# Designing a minibinder against an Arthrobacter DUF1876 protein

The target is a DUF1876 domain-containing protein from Arthrobacter, and the sequence used may cover just one domain. The binder is a minibinder of 80 residues.

Target sequence: MPYRSKKLLEQWVSEFIATSDDSPSGIEVLRHDGGAGADTGLVVMRMTDLPSDVYLYPAGPGDPNWEVNFGPRERDLTMSAAKLRNLAKELTQAAALCEFLEAKSAHHTPGSGHMTAP

Starting binder: SLLASYPMRLGGRLYAYVKDGDEYYVMVYDLRTRRIEKRPMTREDAEQHFAHMRRASPGLIRVFDSEEEVVRYVREVARR

In silico complex, binder last:
Amino acid sequence: MPYRSKKLLEQWVSEFIATSDDSPSGIEVLRHDGGAGADTGLVVMRMTDLPSDVYLYPAGPGDPNWEVNFGPRERDLTMSAAKLRNLAKELTQAAALCEFLEAKSAHHTPGSGHMTAP
Amino acid sequence: SLLASYPMRLGGRLYAYVKDGDEYYVMVYDLRTRRIEKRPMTREDAEQHFAHMRRASPGLIRVFDSEEEVVRYVREVARR
């Protein structure tokens, strides 16, 4: 059973969206470590001006800290100033989501009694 | 032949989603132990990952002749 299941992460993402004035346009949670020993779902945030989505995942099993992964690029990235300003806004949103998930993880992990830590 | 996604580095592991005929799994490489394991996935879950990867960058889904080639690719990416 995953430590931070897809369902749990969907609940956390819903809370983030409900309490945020400037939430990202699209956040999706995927199962990616299916089968026995699954740890955590994968949080995917859509980006308008990057060629890839942004992926949020814990730094390690049971770790309350999260990391943001930008996938590899096939090409150079070239942007106008306007697109770059919008990207900065989206990066700020990604950081806020990451911080929110860290806060929820910190209160979820040790000795909760409802889910086992790794 | 197999389809495999680019191995994503997440939480100390690389994750490559694989479609081999009707079989779907994620190949997980642990950077600390250097071990690879296959974890089965449903078609629905795996196809969601392929859809996201395809939307972001279709060139990051590649065709391989064998699972051994996918393993070599994952180990290659791990060294970068």

The site lies on the target's strands and neighboring loops. The strands present hydrophobic and aromatic side chains (L30, L42, V44, Y55, Y57) alongside polar and charged ones (E28, R31, E67, N69). The loops add H32, D33, R46, S52, D53, P72 and E74, among others.

All structures here are computed, as is every verdict on whether binding rises, falls or holds; nothing is measured. Substitutions are always in the binder. Each mutant is built on and compared with the current lead, which at first is the starting design.

## 1. L10Y and H49Y

With L10Y and H49Y, the binder is predicted to bind less readily. Binder L10, on strand 2, rests against target L42, Y57 and N69, whereas tyrosine lies against H32, Y57 and P58. On the binder's helix, Y49 still touches target L30 but loses histidine's contact with H32 and hydrogen bond to the R31 backbone. The pose shifts, perhaps to accommodate the larger rings, though either substitution could be responsible.

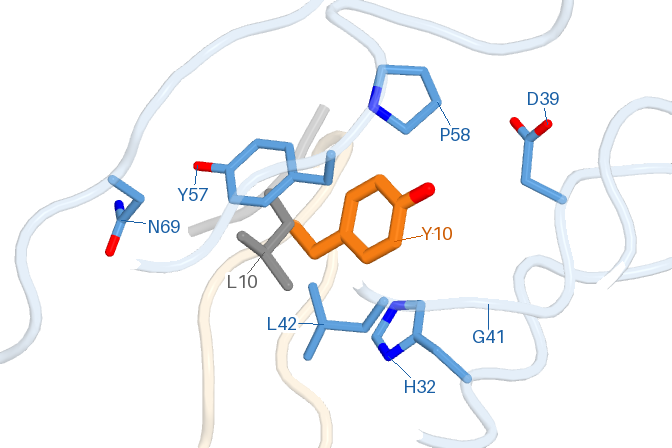
L10Y near target H32, L42, Y57, P58 and N69, with the old side chain gray, the new one orange and target residues blue. Each close-up shows one of several predicted models, with close polar atoms joined by dashes; the text counts only contacts that most of the models share.

## 2. Y6F and L10K

Predicted binding with Y6F and L10K is worse than that of the current lead. Loop residue 6 sits against target P72 with or without its hydroxyl. Lysine at 10 reaches target L42 and Y57 but not N69, and the salt bridge from binder R13 to target D33 disappears. A charge beside hydrophobic side chains is a plausible cost, although the pair is not separated.

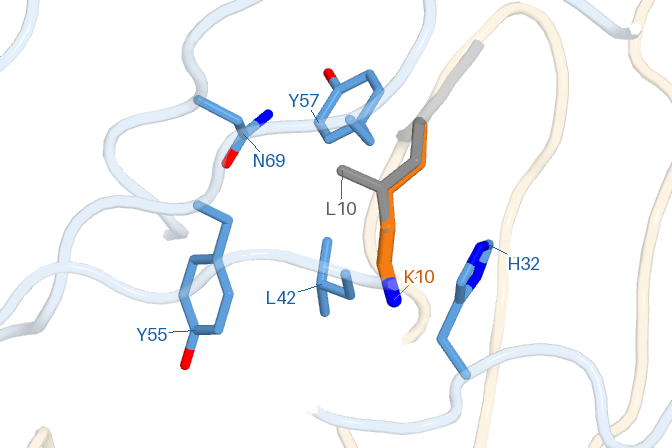
L10K among target L42, Y55, Y57 and N69.

## 3. Y6P and H52R

Y6P and H52R, when placed in the current lead, shift predicted binding favorably. Proline keeps the contact with target P72, which binder M8 and M53 now also touch. On the helix, H52 hydrogen-bonds to target E28 and D53; arginine forms salt bridges with both, staying against V44 while leaving L30. A positive charge between two carboxylates is the likelier source of the gain, but it is not tested alone. This mutant becomes the current lead.

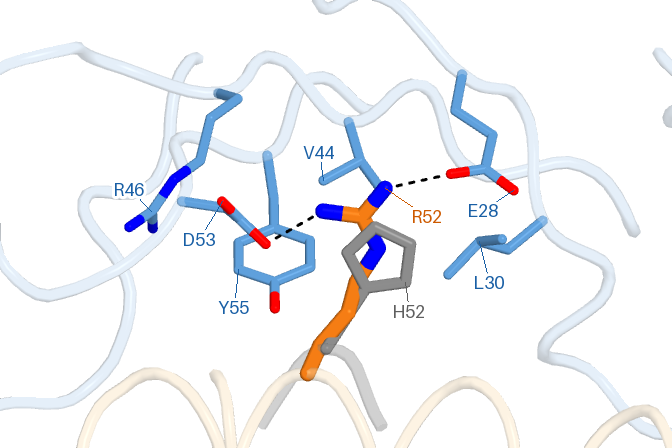
H52R with target E28, L30, V44 and D53.

## 4. L10T and Y15L

The combination of L10T and Y15L badly hurts predicted binding. In the current lead, L10 covers target L42, Y57 and N69, and Y15, on strand 3, leans on target H32. Both replacements are smaller, so lost packing may be the cause, but the model cannot place this binder reliably enough to show new contacts.

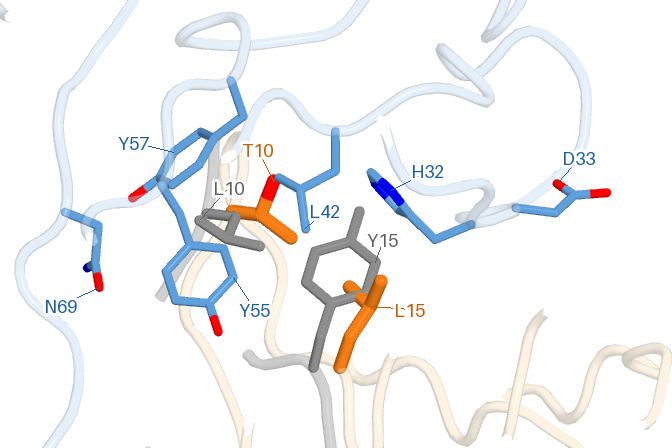
L10T and Y15L near target H32, D33, L42 and Y57.

## 5. P6V

The predicted effect of P6V on binding is neutral. Valine meets target P72 as proline does, while the backbones of binder G59 and L60 gain hydrogen bonds to target E74. Proline's rigid ring therefore seems dispensable. The current lead keeps P6.

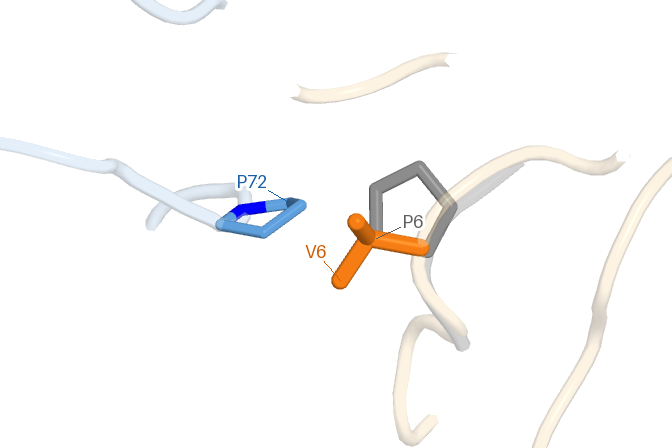
P6V beside target P72.

## 6. L10S and D45T

Introduce L10S and D45T, and what you get is a steep decline in predicted binding. Serine offers little to replace leucine's packing on target L42 and Y57. Threonine, on the helix, lacks the charge for D45's salt bridge with target R31. Either loss could matter, and no dependable model of the complex emerges.

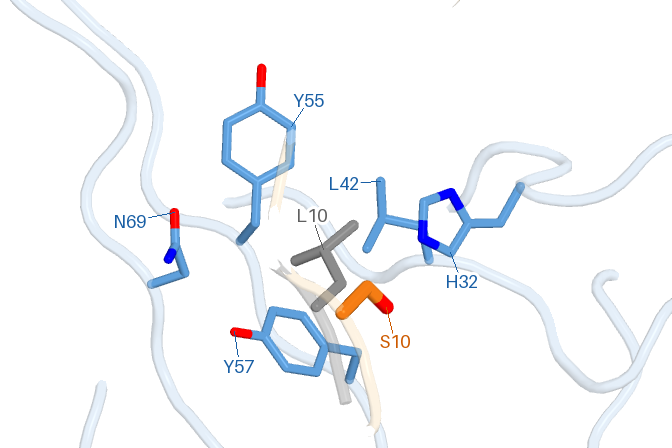
L10S near target L42, Y57 and N69.

## 7. M8Q and L10A

Carrying M8Q and L10A, the binder is expected to bind far less readily. Binder M8 lies against target Y55 and P72, on the same strand as L10. Making one polar and trimming the other to a methyl group probably strips this strand of its hydrophobic grip. Where the mutant would sit is uncertain.

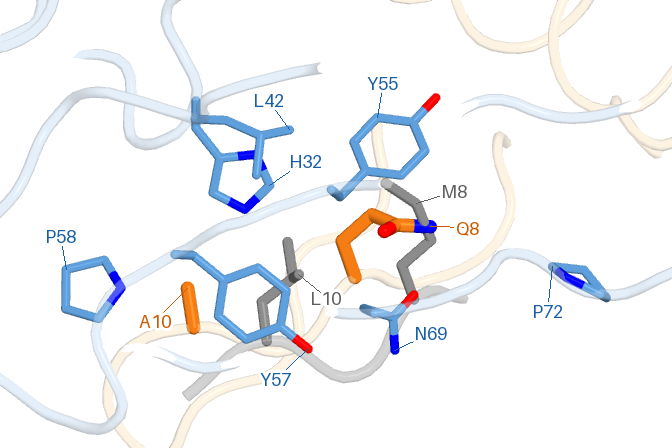
M8Q and L10A near target L42, Y55, Y57 and P72.

## 8. H49F

With H49F, predicted binding is better than that of the current lead. Phenylalanine gives up the hydrogen bond to the target's R31 backbone, but keeps L30 and H32 and extends to L42. Binder Y17 also gains a hydrogen bond to the target's H32 backbone. A nonpolar side chain appears to suit this leucine-lined patch better than histidine does. H49F is carried forward.

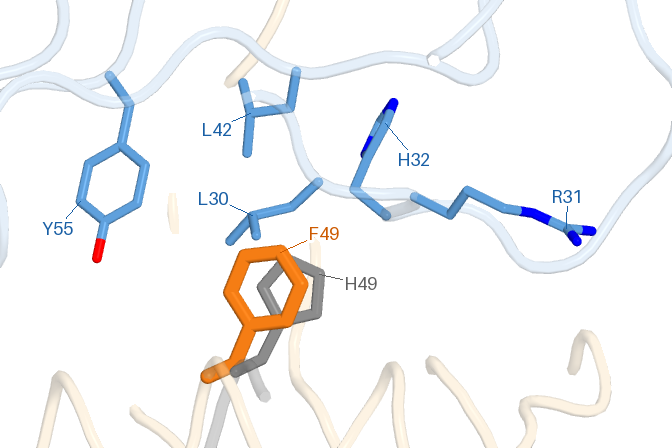
H49F against target L30, R31, H32 and L42.

## 9. Y15Q and F49L

Placed in the current lead, Y15Q and F49L move computed binding in a favorable direction. Y15 packs against target H32 and D33, whereas glutamine hydrogen-bonds to both the side chain and backbone of H32. Its amide can donate and accept hydrogen bonds, which may suit this polar loop. Leucine at 49 retains target L30 and H32 but falls short of L42, and binder L10 loses touch with target N69. Both substitutions join the current lead.

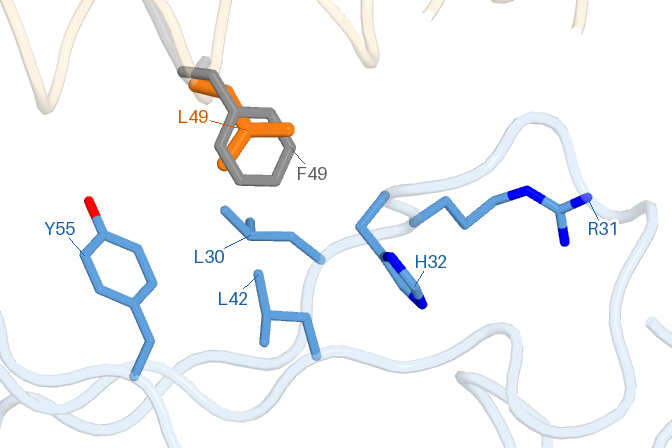
F49L near target L30, H32 and L42.

## 10. M8F and R52Y

Together, M8F and R52Y are predicted to hurt binding severely. Phenylalanine puts a rigid ring where flexible methionine fits against target Y55 and P72. Tyrosine removes the charge that pairs with target E28 and D53. With no trustworthy placement of the binder, this mutant cannot tell us which matters more.

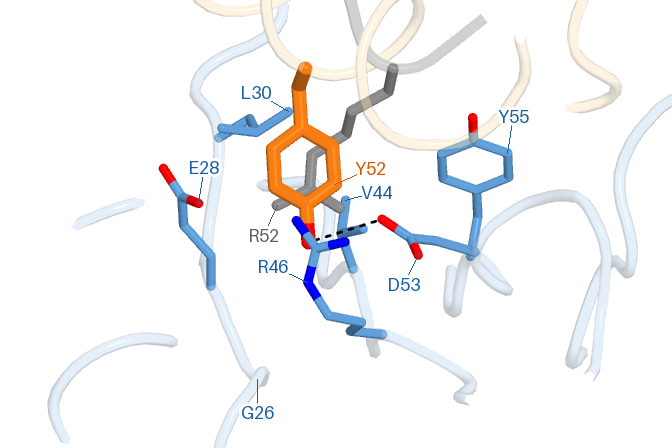
R52Y near target E28, V44, D53 and Y55.

## 11. R52Y

The computed effect of R52Y alone is strongly negative. Tyrosine packs against target V44, D53 and Y55, but both salt bridges are gone. Strand 2 also rearranges: binder R9 moves its backbone hydrogen bond from target N69 to Y55, and binder L10 leaves target L42. Packing apparently cannot replace the charge. This substitution is enough for a large drop, so the cost of M8F remains unknown.

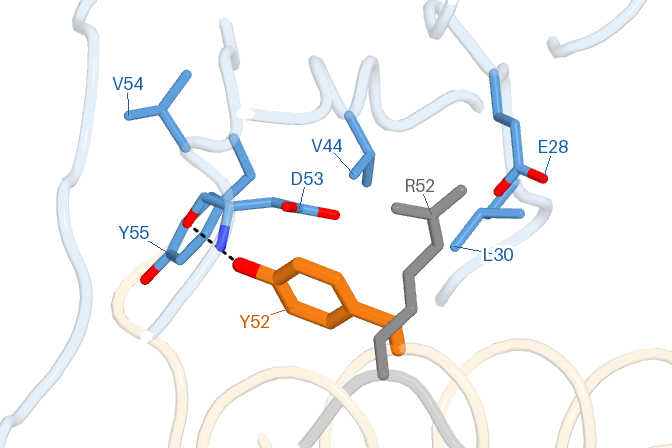
R52Y against target V44, D53 and Y55, with E28 also drawn.

## 12. R39E

Introduce R39E and predicted binding declines sharply. Binder R39, on strand 5, forms a salt bridge with target D33. Glutamate touches target G35 and sets a negative charge close to D33, presumably turning attraction into repulsion. Binder Q15 and Y17 also lose their hydrogen bonds to the target's H32 backbone, suggesting that R39 helps hold this loop against the binder.

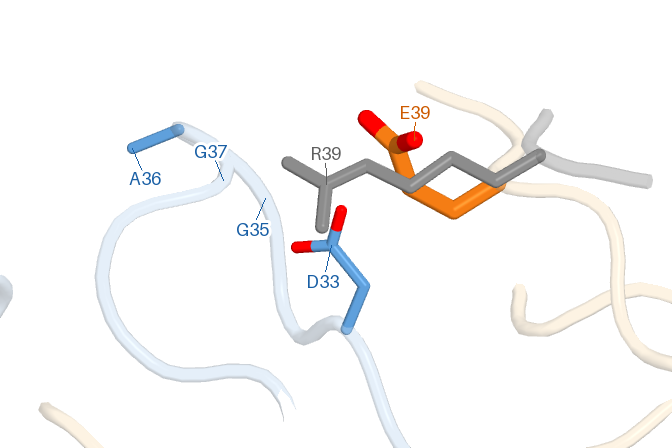
R39E beside target D33, G35, A36 and G37.

## 13. L10M and L60W

With L10M and L60W, the binder is predicted to bind much less readily. Methionine preserves leucine's contacts with target L42 and Y57. Loop residue L60 lies against target P72 and E74, whereas tryptophan meets S52 and P72. Binder S57 loses its hydrogen bond to target E74, and binder M8 leaves target P72. The bulky indole is the more obvious suspect, but L10M cannot be cleared.

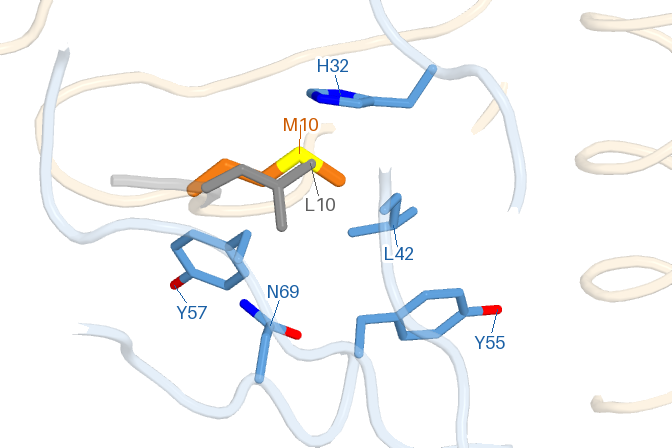
L10M among target L42, Y55 and Y57.

## 14. L49F

Modelled binding with L49F is about equal to that of the current lead. Phenylalanine regains target L42 to no evident benefit, so L49 stays. This mutant also differs from mutant 8 only by Y15Q. Since leucine and phenylalanine perform alike here, the gain in mutant 9 most likely comes from glutamine.

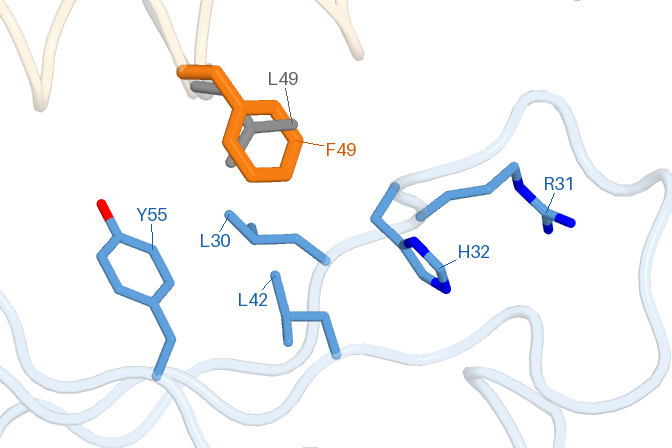
L49F against target L30, H32 and L42.

## 15. R9W and R39L

R9W and R39L, added to the current lead, shift predicted binding very unfavorably. Tryptophan keeps position 9's backbone hydrogen bond to target N69. Leucine touches target G34 and G35 but abandons D33, and the same bonds to the H32 backbone vanish as with R39E. That resemblance suggests losing the salt bridge is costly even without repulsion, though R9W may contribute.

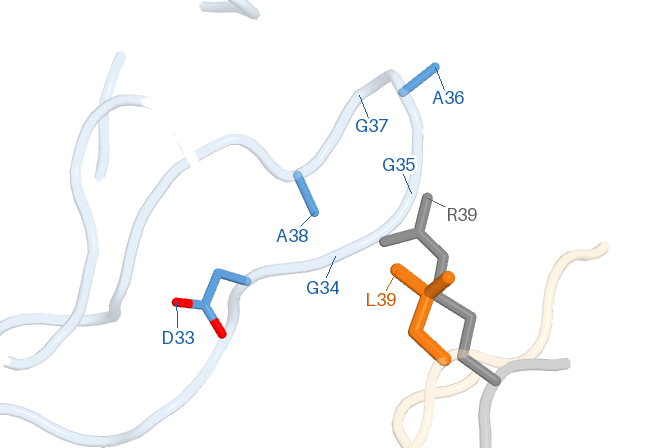
R39L beside target D33, G34 and G35.

## 16. L60Y

The L60Y substitution is predicted to hurt binding. Tyrosine stays against target P72 and adds a hydrogen bond to its backbone, but loses leucine's contact with E74. Tryptophan loses that contact too, so a large aromatic side chain may fit this spot poorly.

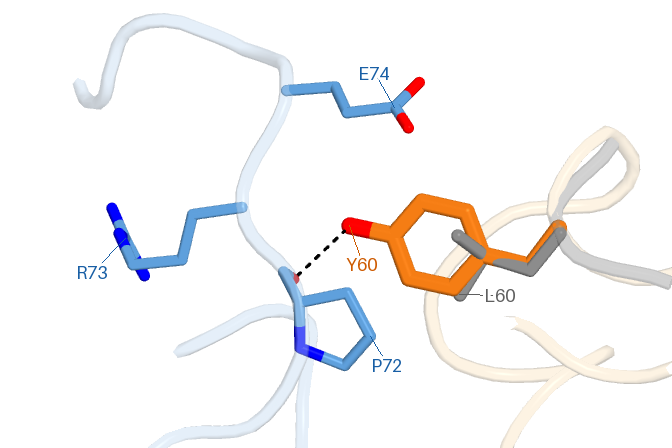
L60Y near target P72, R73 and E74.

## 17. Y17H and A56S

The expected effect of Y17H and A56S on binding is strongly negative. On strand 3, the shorter histidine touches target H32 but lacks tyrosine's hydrogen bond to its backbone, and binder Q15 loses its own bond to that backbone. Serine, on the helix, meets target S52 as alanine does. The changed contacts point toward Y17H without proving it responsible.

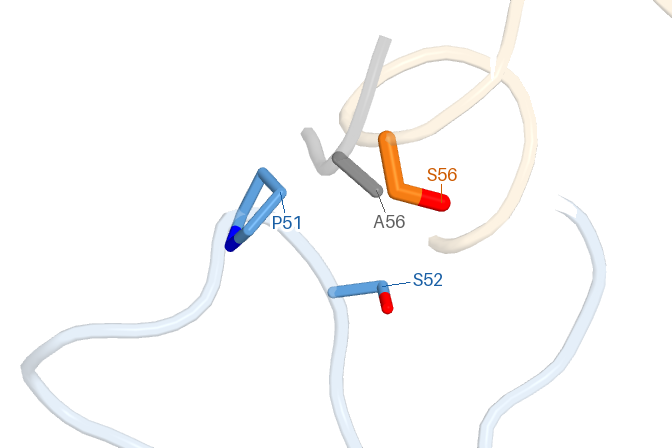
A56S beside target P51 and S52.

## 18. R9K

Introduce R9K and there is no appreciable shift in predicted binding. Lysine keeps the backbone hydrogen bond to target N69 and adds a salt bridge with E67. The contacts do not explain why this extra pairing brings no gain. The current lead keeps R9.

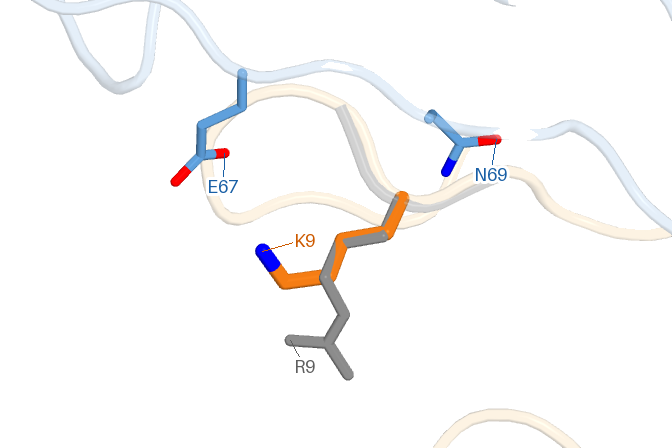
R9K with target E67 and N69.

## The final design

The best design overall is mutant 9, which differs from the start by Y6P, Y15Q, H49L and H52R. Its predicted binding is far better than the starting design's, and its interface is modelled with confidence.

Final binder: SLLASPPMRLGGRLQAYVKDGDEYYVMVYDLRTRRIEKRPMTREDAEQLFARMRRASPGLIRVFDSEEEVVRYVREVARR

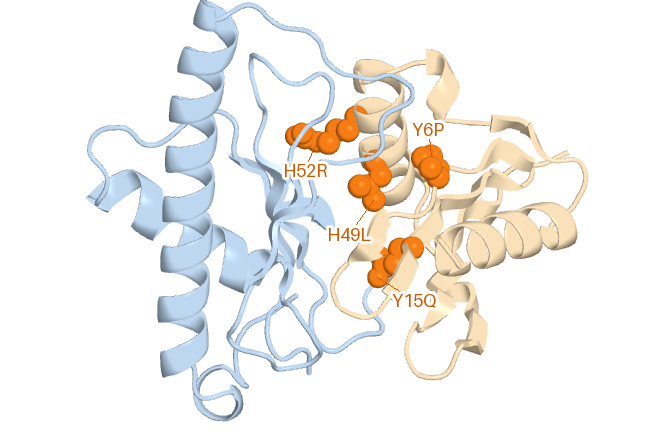
The whole final complex, with the target pale blue, the binder pale orange and side chains that differ from the start as orange spheres.

## What this target wants from a binder

The predictions favor positive charge facing the target's acidic residues: binder R52 between target E28 and D53, and binder R39 at target D33. Single substitutions that remove either charge bring large predicted losses.

They also favor hydrophobic cover for the target's strands. Leucine or phenylalanine serves at binder position 49, over target L30 and H32. Binder L10, on target L42 and Y57, looks worth keeping: every mutant replacing it fares worse, although each carries a second substitution. Binder M8, on target Y55 and P72, and binder D45, paired with target R31, have similar but thinner support.

At target H32, the models favor hydrogen-bonding partners, namely binder Q15 and probably Y17. Near target P72, they accept proline or valine at binder position 6 and prefer leucine at 60. Position 9 bonds through its backbone and takes arginine or lysine.

The predictions argue against an acid at binder position 39, tyrosine at 52, large aromatics at 60 and, more tentatively, small or polar side chains at 10.